# Editing a minibinder against an HTH arsR-type protein

The target was an HTH arsR-type domain-containing protein from Campylobacterales.

Target sequence: MEKTKIQPKDYLRAISALNDETRVLILRFLQEYGESCVCDLELSLGMLQSRLSRHLKILMEAGYLEKERKGVWSHYYIAPQDWFREKALENIKMVDVKIPPQQKACPS

Starting minibinder: GLNYYRRVYKKMLEAMRERGASEKAITTFKILFRHMEDAYLESDDEAEKEAIEREMEKLFRSIARKHFGNDEIVEAFLAA

Computed backbone of the complex, before any changes:
């Protein structure tokens, strides 16, 4: 990714998305286990569906995640939109969080 | 429609509890059905809705085979 300047509103959106312990945990989970079905995320993280969906939307709109449909199942994965977000995700790896074991709910 | 599958879902949950299914199995079933329900409600495509219905039926049969020994009970629930 190219190292380009970031606009103020875009910077604030990107940083605000990271100002939440749950969203940091979601990012670290996806960094550890890779692309994950939303059902696996809900089961593994022990999070209410409405809370999880809200956090995933925030992370997508902030440019850290993308969603892909595989059959009827939504899968989420790390996909930084630019160099700033790529670097922010590298810094997130330094956060001392307990990543729960992955649990599989979605059919393969 | 969706209300038909919601009715079957509730009967499946009751049967799972009566049969002593684990809390993890019940939680997993709830999570899977709820996400398919949300996908159904968000879709404007009738072919996609039909595909989701087929996935709901597959889930019901999988649960029945695993926890009830066969999937014949699903036909009874679908007929009711």
């Amino acid at each position: 990714m190219e190292k380009t300047k970031i606009q103020p509103k875009d910077y604030l959106r990107a940083i605000s998305a990271l100002n939440d312990e749950t969203r940091v945990l979601i990012l670290r989970f996806l960094q550890e286990y890779g692309e994950s079905c939303v059902c696996d995320l809900e089961l593994s993280l022990g999070m209410l569906q409405s809370r999880l969906s809200r956090h995933l939307k925030i992370l997508m709109e902030a440019g850290y995640l993308e969603k892909e449909r595989k059959g009827v199942w939504s899968h989420y994965y790390i996909a930084p939109q630019d160099w700033f977000r790529e670097k922010a995700l590298e810094n997130i790896k330094m956060v001392d969080v307990k990543i729960p074991p992955q649990q599989k709910a979605c059919p393969s | 429609g969706l209300n038909y599958y919601r009715r079957v879902y509730k009967k499946m949950l009751e049967a799972m509890r009566e049969r002593g299914a684990s809390e993890k199995a019940i939680t997993t079933f709830k999570i899977l059905f709820r996400h398919m329900e949300d996908a159904y409600l968000e879709s404007d495509d009738e072919a996609e809705k039909e595909a989701i219905e087929r996935e709901m039926e597959k889930l019901f049969r999988s649960i029945a085979r695993k926890h009830f020994g066969n999937d014949e009970i699903v036909e009874a629930f679908l007929a009711a």

All structures and outcomes here were computed, with each effect judged by comparing predicted interfaces rather than by experiment.

## 1. I31N

In helix 2 of the starting binder, the first parent, I31 rested against target C39, E42 and L43. The I31N mutant scored far below the parent. It could not be placed reliably on the target, probably because short, polar asparagine covers this largely nonpolar patch poorly.

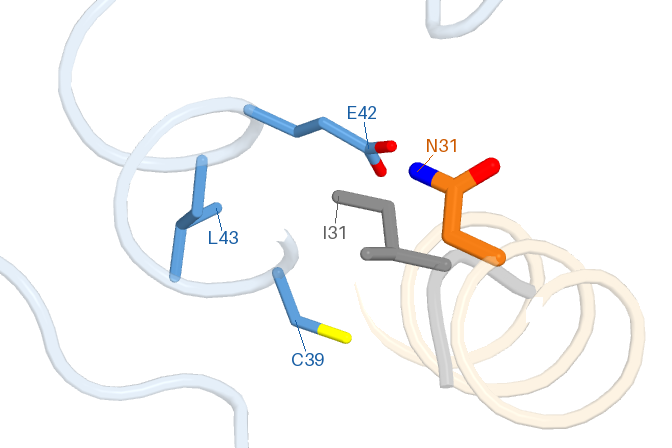
I31N beside target C39, E42 and L43, with the old side chain gray, the new one orange and target residues blue. Dashes in these pictures mark polar contacts in a single prediction; only those that persist from model to model count as bonds in the text.

## 2. L32R

The neighboring binder residue, L32, lay against target C39, W73 and A105. L32R was predicted to weaken binding greatly. No dependable pose emerged, suggesting that a long, charged side chain fits badly among these uncharged residues.

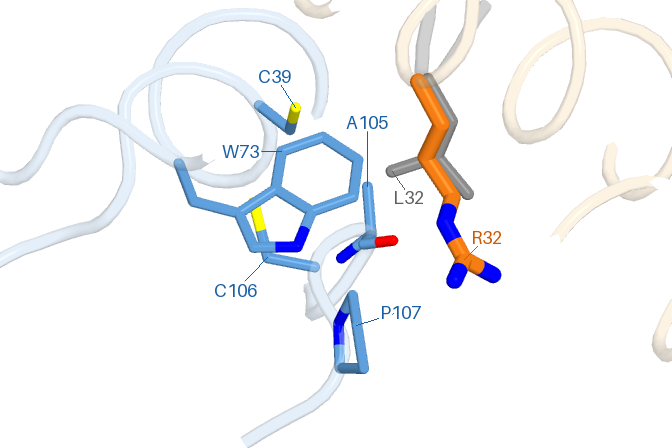
L32R with target C39, W73, A105, C106 and P107.

## 3. R34Y

Also in helix 2, R34 formed a salt bridge with target E42 and both touched and hydrogen-bonded to target Q49. R34Y was expected to reduce affinity. Tyrosine made no lasting contact, and binder L32 lost its hold on target A105. Removing the charge pair likely contributed.

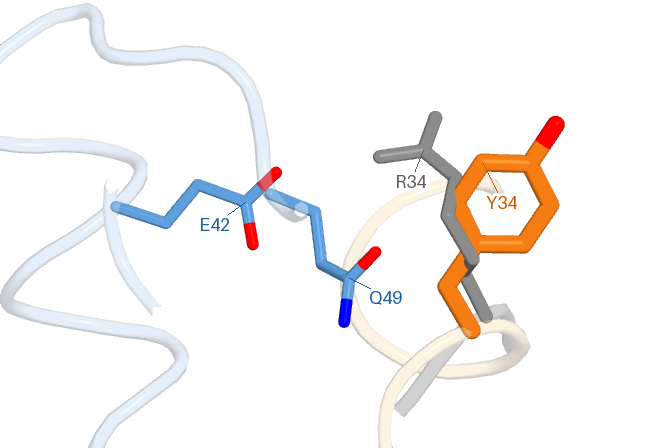
R34Y with target E42 and Q49.

## 4. I31W, L32H, R34H, A51S

These edits replaced the three residues just examined, plus A51 in helix 3, which grazed target V72. By the model, the mutant was much less likely to bind. Its placement was uncertain. Tryptophan may have crowded target C39 and L43, but no edit could be blamed individually.

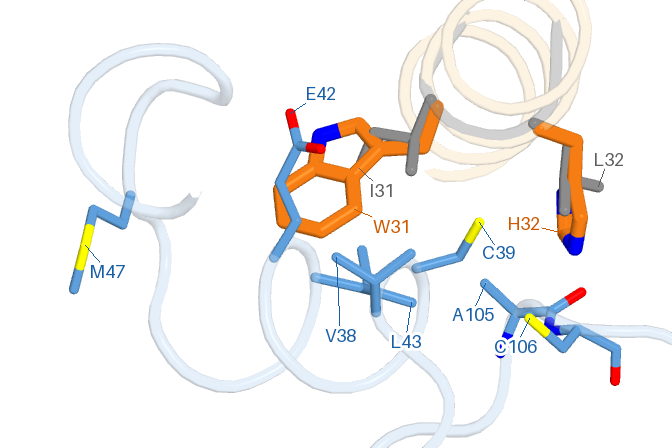
I31W and L32H, superimposed on the parent's pose, near target C39, E42, L43 and A105.

## 5. I31Q, R34M, M36H, I52V

Alongside I31 and R34, this mutant changed binder M36, which leaned on target V72 and W73, and I52, which met V72 from helix 3. Predicted binding weakened sharply, and no trustworthy pose was found. Losing nonpolar surface and the salt bridge together was a plausible cause.

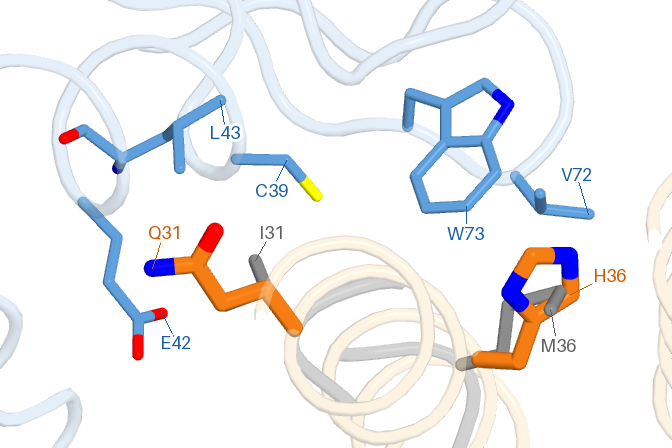
I31Q and M36H, overlaid on the parent's pose, with target C39, E42, L43, V72 and W73.

## 6. A21V, I31R, M36F, K66R

Binder A21, in a loop, and K66, in helix 3, had no stable target contacts, whereas I31 and M36 covered the patches around target C39 and V72. The mutant scored well below the parent, with no reliable pose. Arginine at 31 was a reasonable suspect, since it put a charge against target L43, although it was not tested alone.

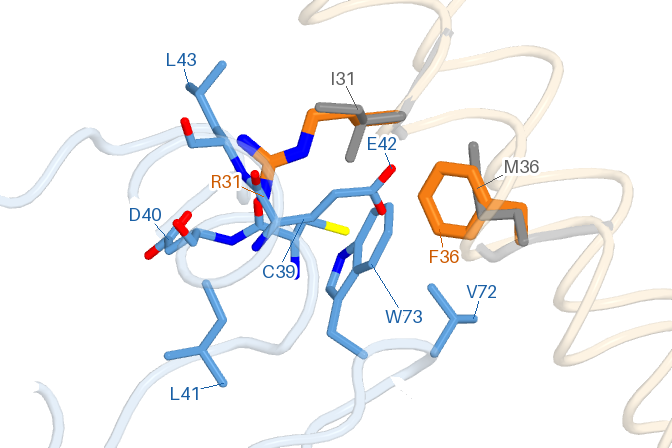
M36F and I31R, placed on the parent's pose, near target C39, E42, L43, V72 and W73.

## 7. L32A, R34Q, E48K, E55V

Besides L32 and R34, two glutamates in binder helix 3 changed: E48, salt-bridged to target R69, and E55, which touched target V72. A large drop in affinity was expected. The model offered no convincing complex, perhaps because the edits shrank the side chain facing target W73 and removed partners for target E42 and R69.

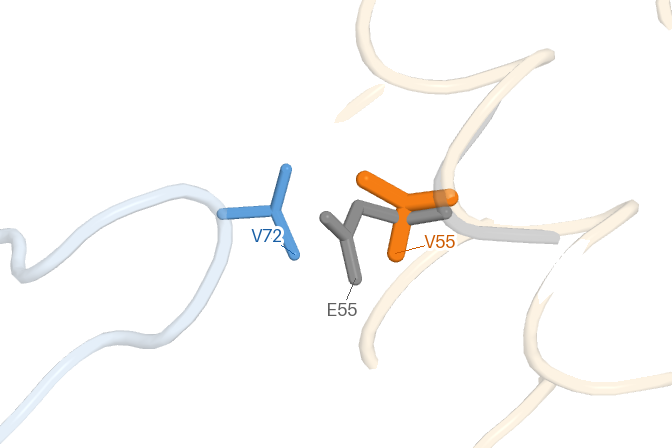
E55V, superimposed on the parent's pose, with target V72.

## 8. T28Q, I31M, R34E, E48Q

Binder T28, in helix 2, touched target A105; I31 sat on the C39 patch, and R34 and E48 supplied salt bridges. The model made this mutant far less likely to bind and left its pose uncertain. Glutamate at 34 may have repelled target E42, so the result said little about methionine at 31.

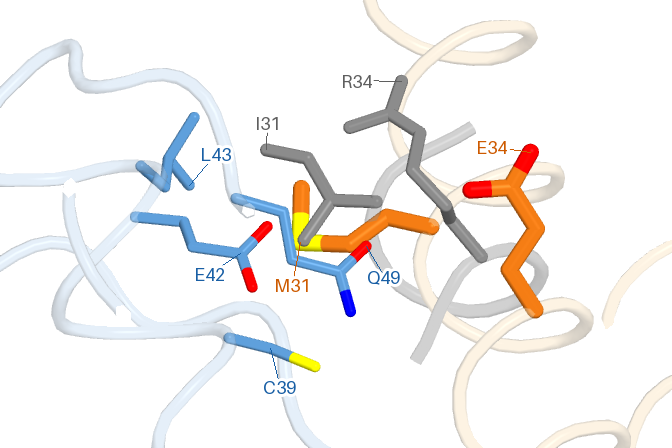
I31M and R34E with target C39, E42, L43 and Q49.

## 9. K24Y, I31K, A39S, E55D

In binder helix 2, K24 brushed target Q103 and A39 brushed target V72. They changed along with I31 and E55, which packed against the target's C39 patch and V72, respectively. The result fell far below the parent's score, without a credible pose. Lysine at 31 may have disrupted the same packing as asparagine had.

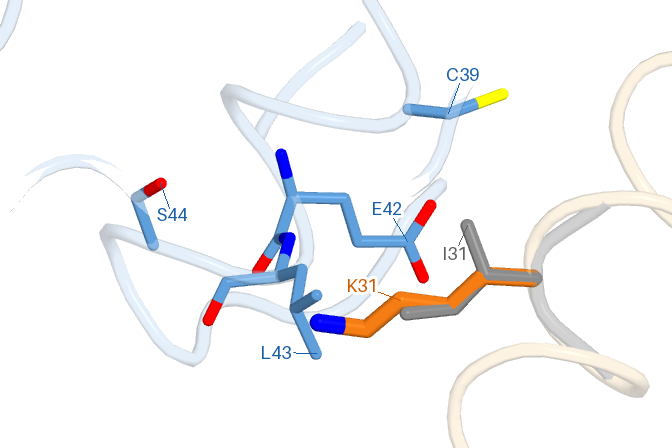
I31K, overlaid on the parent's pose, with target C39, E42, L43 and S44.

## 10. I31V, L32Q, A39L, E55S

Binder I31 and L32 flanked target C39, while A39 and E55 bordered target V72. This mutant scored about level with the parent, which was retained.

V31 kept target C39 and E42 but lost L43, which binder T28 now touched. Q32 left target C39, stayed on W73 and A105, and hydrogen-bonded to the A105 backbone. L39 reached target R69 and V72, and S55 stayed on V72. Hydrogen bonds around binder H35 and D38 also shifted. Gains may have offset losses: valine preserved a branched, nonpolar shape, and neutral glutamine found a polar partner.

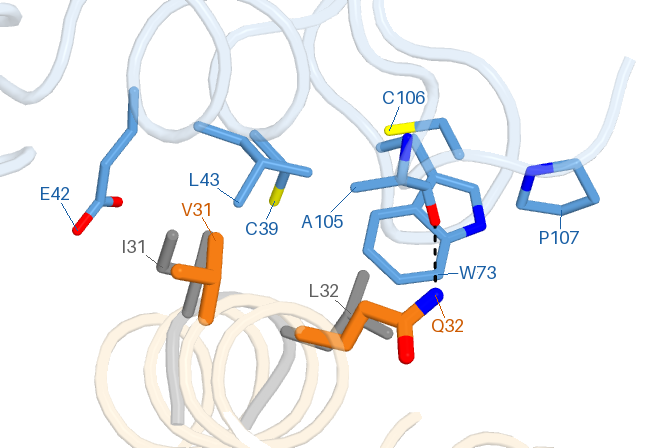
L32Q and I31V amid target C39, E42, L43, W73 and A105.

## 11. T28I

Binder T28 had target A105 as its only steady partner. T28I was predicted to strengthen binding and became the new parent. Isoleucine kept A105 and added target L43. Exchanging a hydroxyl for a larger hydrocarbon group probably extended the nonpolar surface beside binder I31.

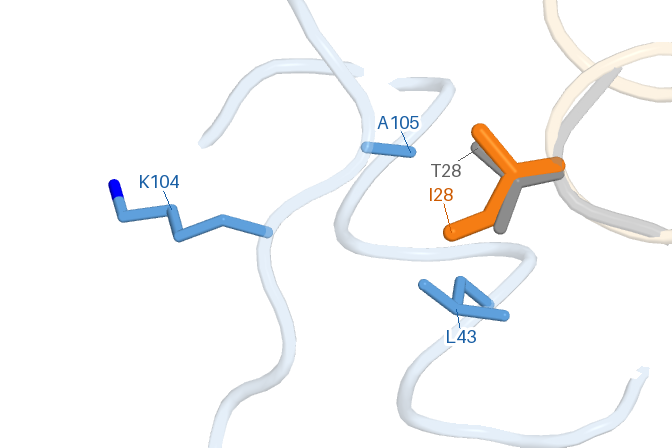
T28I with target L43, K104 and A105.

## 12. K24L

In the new parent, binder K24 hydrogen-bonded to Q103 in a target loop. Expected affinity declined with K24L. Leucine only skimmed target L43, apparently too little to repay the lost hydrogen bond.

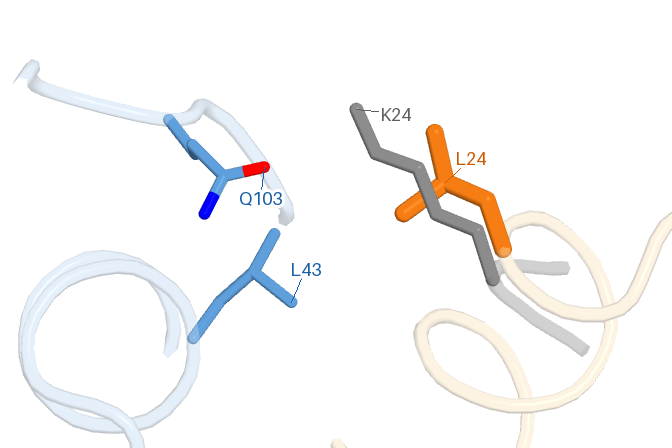
K24L with target L43 and Q103.

## 13. M36L

Binder M36 lay against target V72 and W73. M36L left predicted binding essentially unchanged and was not carried forward. Leucine kept both partners, as might be expected of a similarly sized nonpolar residue. Binder E55 gained packing and a hydrogen bond with target W73, to no evident benefit.

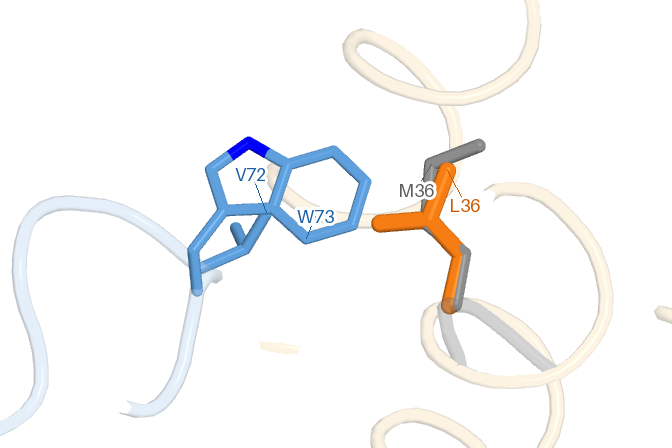
M36L with target V72 and W73.

## 14. M36H, D38N, I52V, E55P

Binder M36, I52 and E55 all touched target V72, and D38, in helix 2, hydrogen-bonded to target Q49. The mutant was much less likely to bind, by the model.

H36 retained only target W73, V52 lost contact, and N38 barely reached target Q49. P55 still touched target V72, while binder H35 shifted from target V38 and E42 toward V72 and W73. Thinner packing on V72 may have mattered, as may proline's tendency to distort a helix.

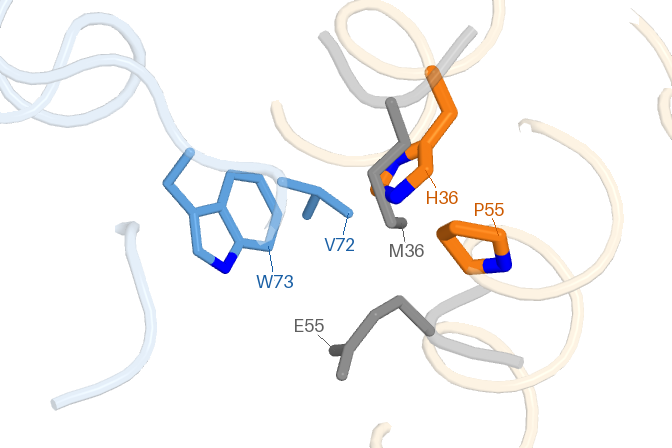
M36H and E55P with target V72 and W73.

## 15. H35Y, M36L, D38N, S43T

In binder helix 2, H35 touched target V38, C39 and Q49 and hydrogen-bonded to E42. M36 met target V72 and W73, D38 bonded to target Q49, and S43, in a loop, had no steady partner. The mutant scored far above the parent and replaced it, with all four edits.

Y35 gave up the bond to target E42 but kept the packing, extended it to V72 and W73, and hydrogen-bonded to the V72 backbone and to both backbone and side chain of S74. L36 touched only target W73, N38 grazed target Q49, and T43 stayed clear. Tyrosine's longer reach and hydroxyl were the likeliest explanation, since M36L alone had been neutral, though H35Y was not isolated.

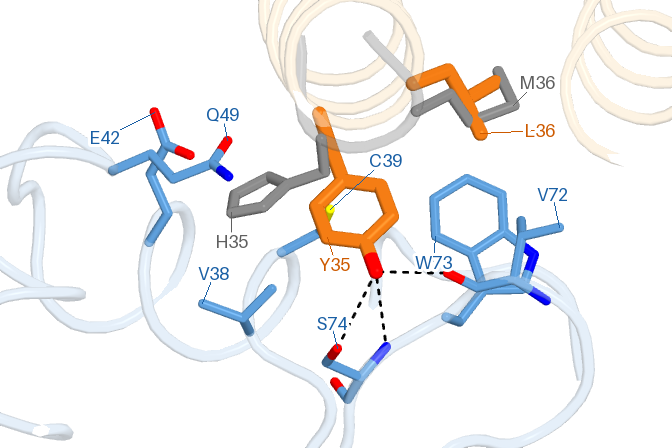
H35Y and M36L with target V38, C39, E42, Q49, V72, W73 and S74.

## 16. Y9A

Y9, in binder helix 1, had no lasting target contact. Y9A made little difference to expected affinity, and the parent stayed. Alanine made no contact either, consistent with a position outside the interface.

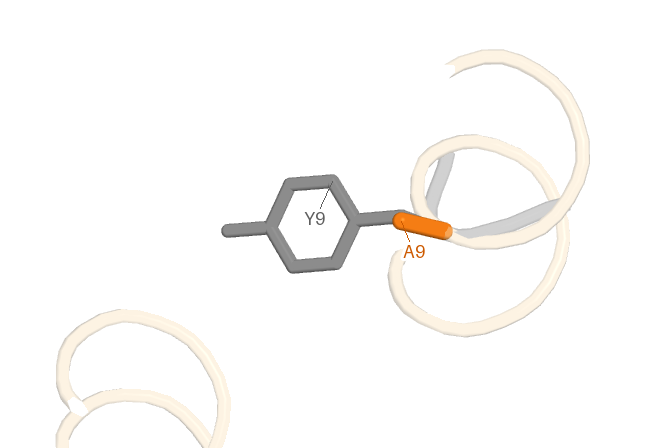
Y9A, with no target residue close enough to draw.

## 17. Y9N, R19K, Y35H, A79N

Binder Y9 and R19, in helix 1, and A79, in helix 4, lacked steady contacts, whereas Y35 spanned from target V38 to S74. These edits were predicted to weaken binding.

H35 kept target V38, C39 and Q49 and hydrogen-bonded to E42 and Q49, but lost V72, W73 and S74. Binder L36 regained target V72, and the other edited residues remained out of contact. This supported tyrosine's importance, although indirect effects of the accompanying edits could not be excluded.

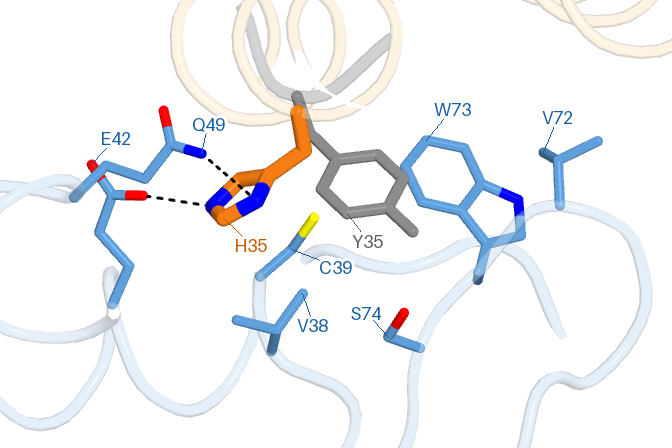
Y35H with target V38, C39, E42, Q49, V72, W73 and S74.

## What the target favors

The best design was mutant 15, carrying T28I, H35Y, M36L, D38N and S43T. It scored far above the start, with a confidently predicted interface.

Final sequence: GLNYYRRVYKKMLEAMRERGASEKAITIFKILFRYLENAYLETDDEAEKEAIEREMEKLFRSIARKHFGNDEIVEAFLAA

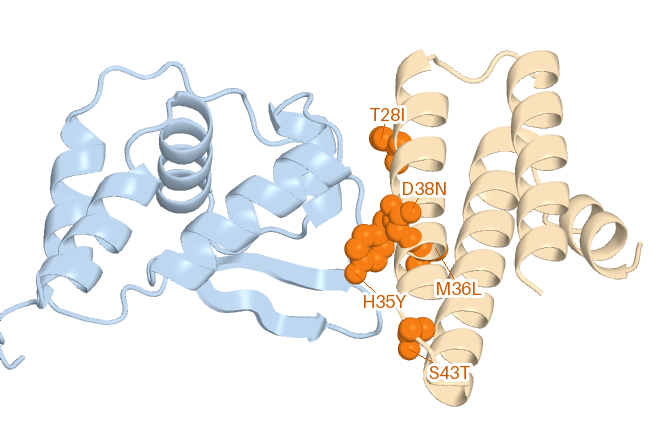
The final complex, with the target pale blue, the binder pale orange and side chains differing from the start as orange spheres.

The predictions favored an interface carried by binder helix 2. Branched, nonpolar residues at 28, 31 and 32 covered target C39, L43, W73 and A105. Tyrosine at 35 appeared to combine packing with hydrogen bonds to target V72 and S74. Position 36 accepted methionine or leucine against target W73, and lysine at 24 supplied a hydrogen bond to target Q103. From helix 3, I52 and E55 supported the contact with target V72.

The predictions argued against asparagine at 31, arginine at 32 and leucine at 24. Tyrosine at 34 also hurt the starting design, although R34 was not among the final design's steady contacts. Charged or bulky residues at 31 and proline at 55 looked risky, but were tried only alongside other edits.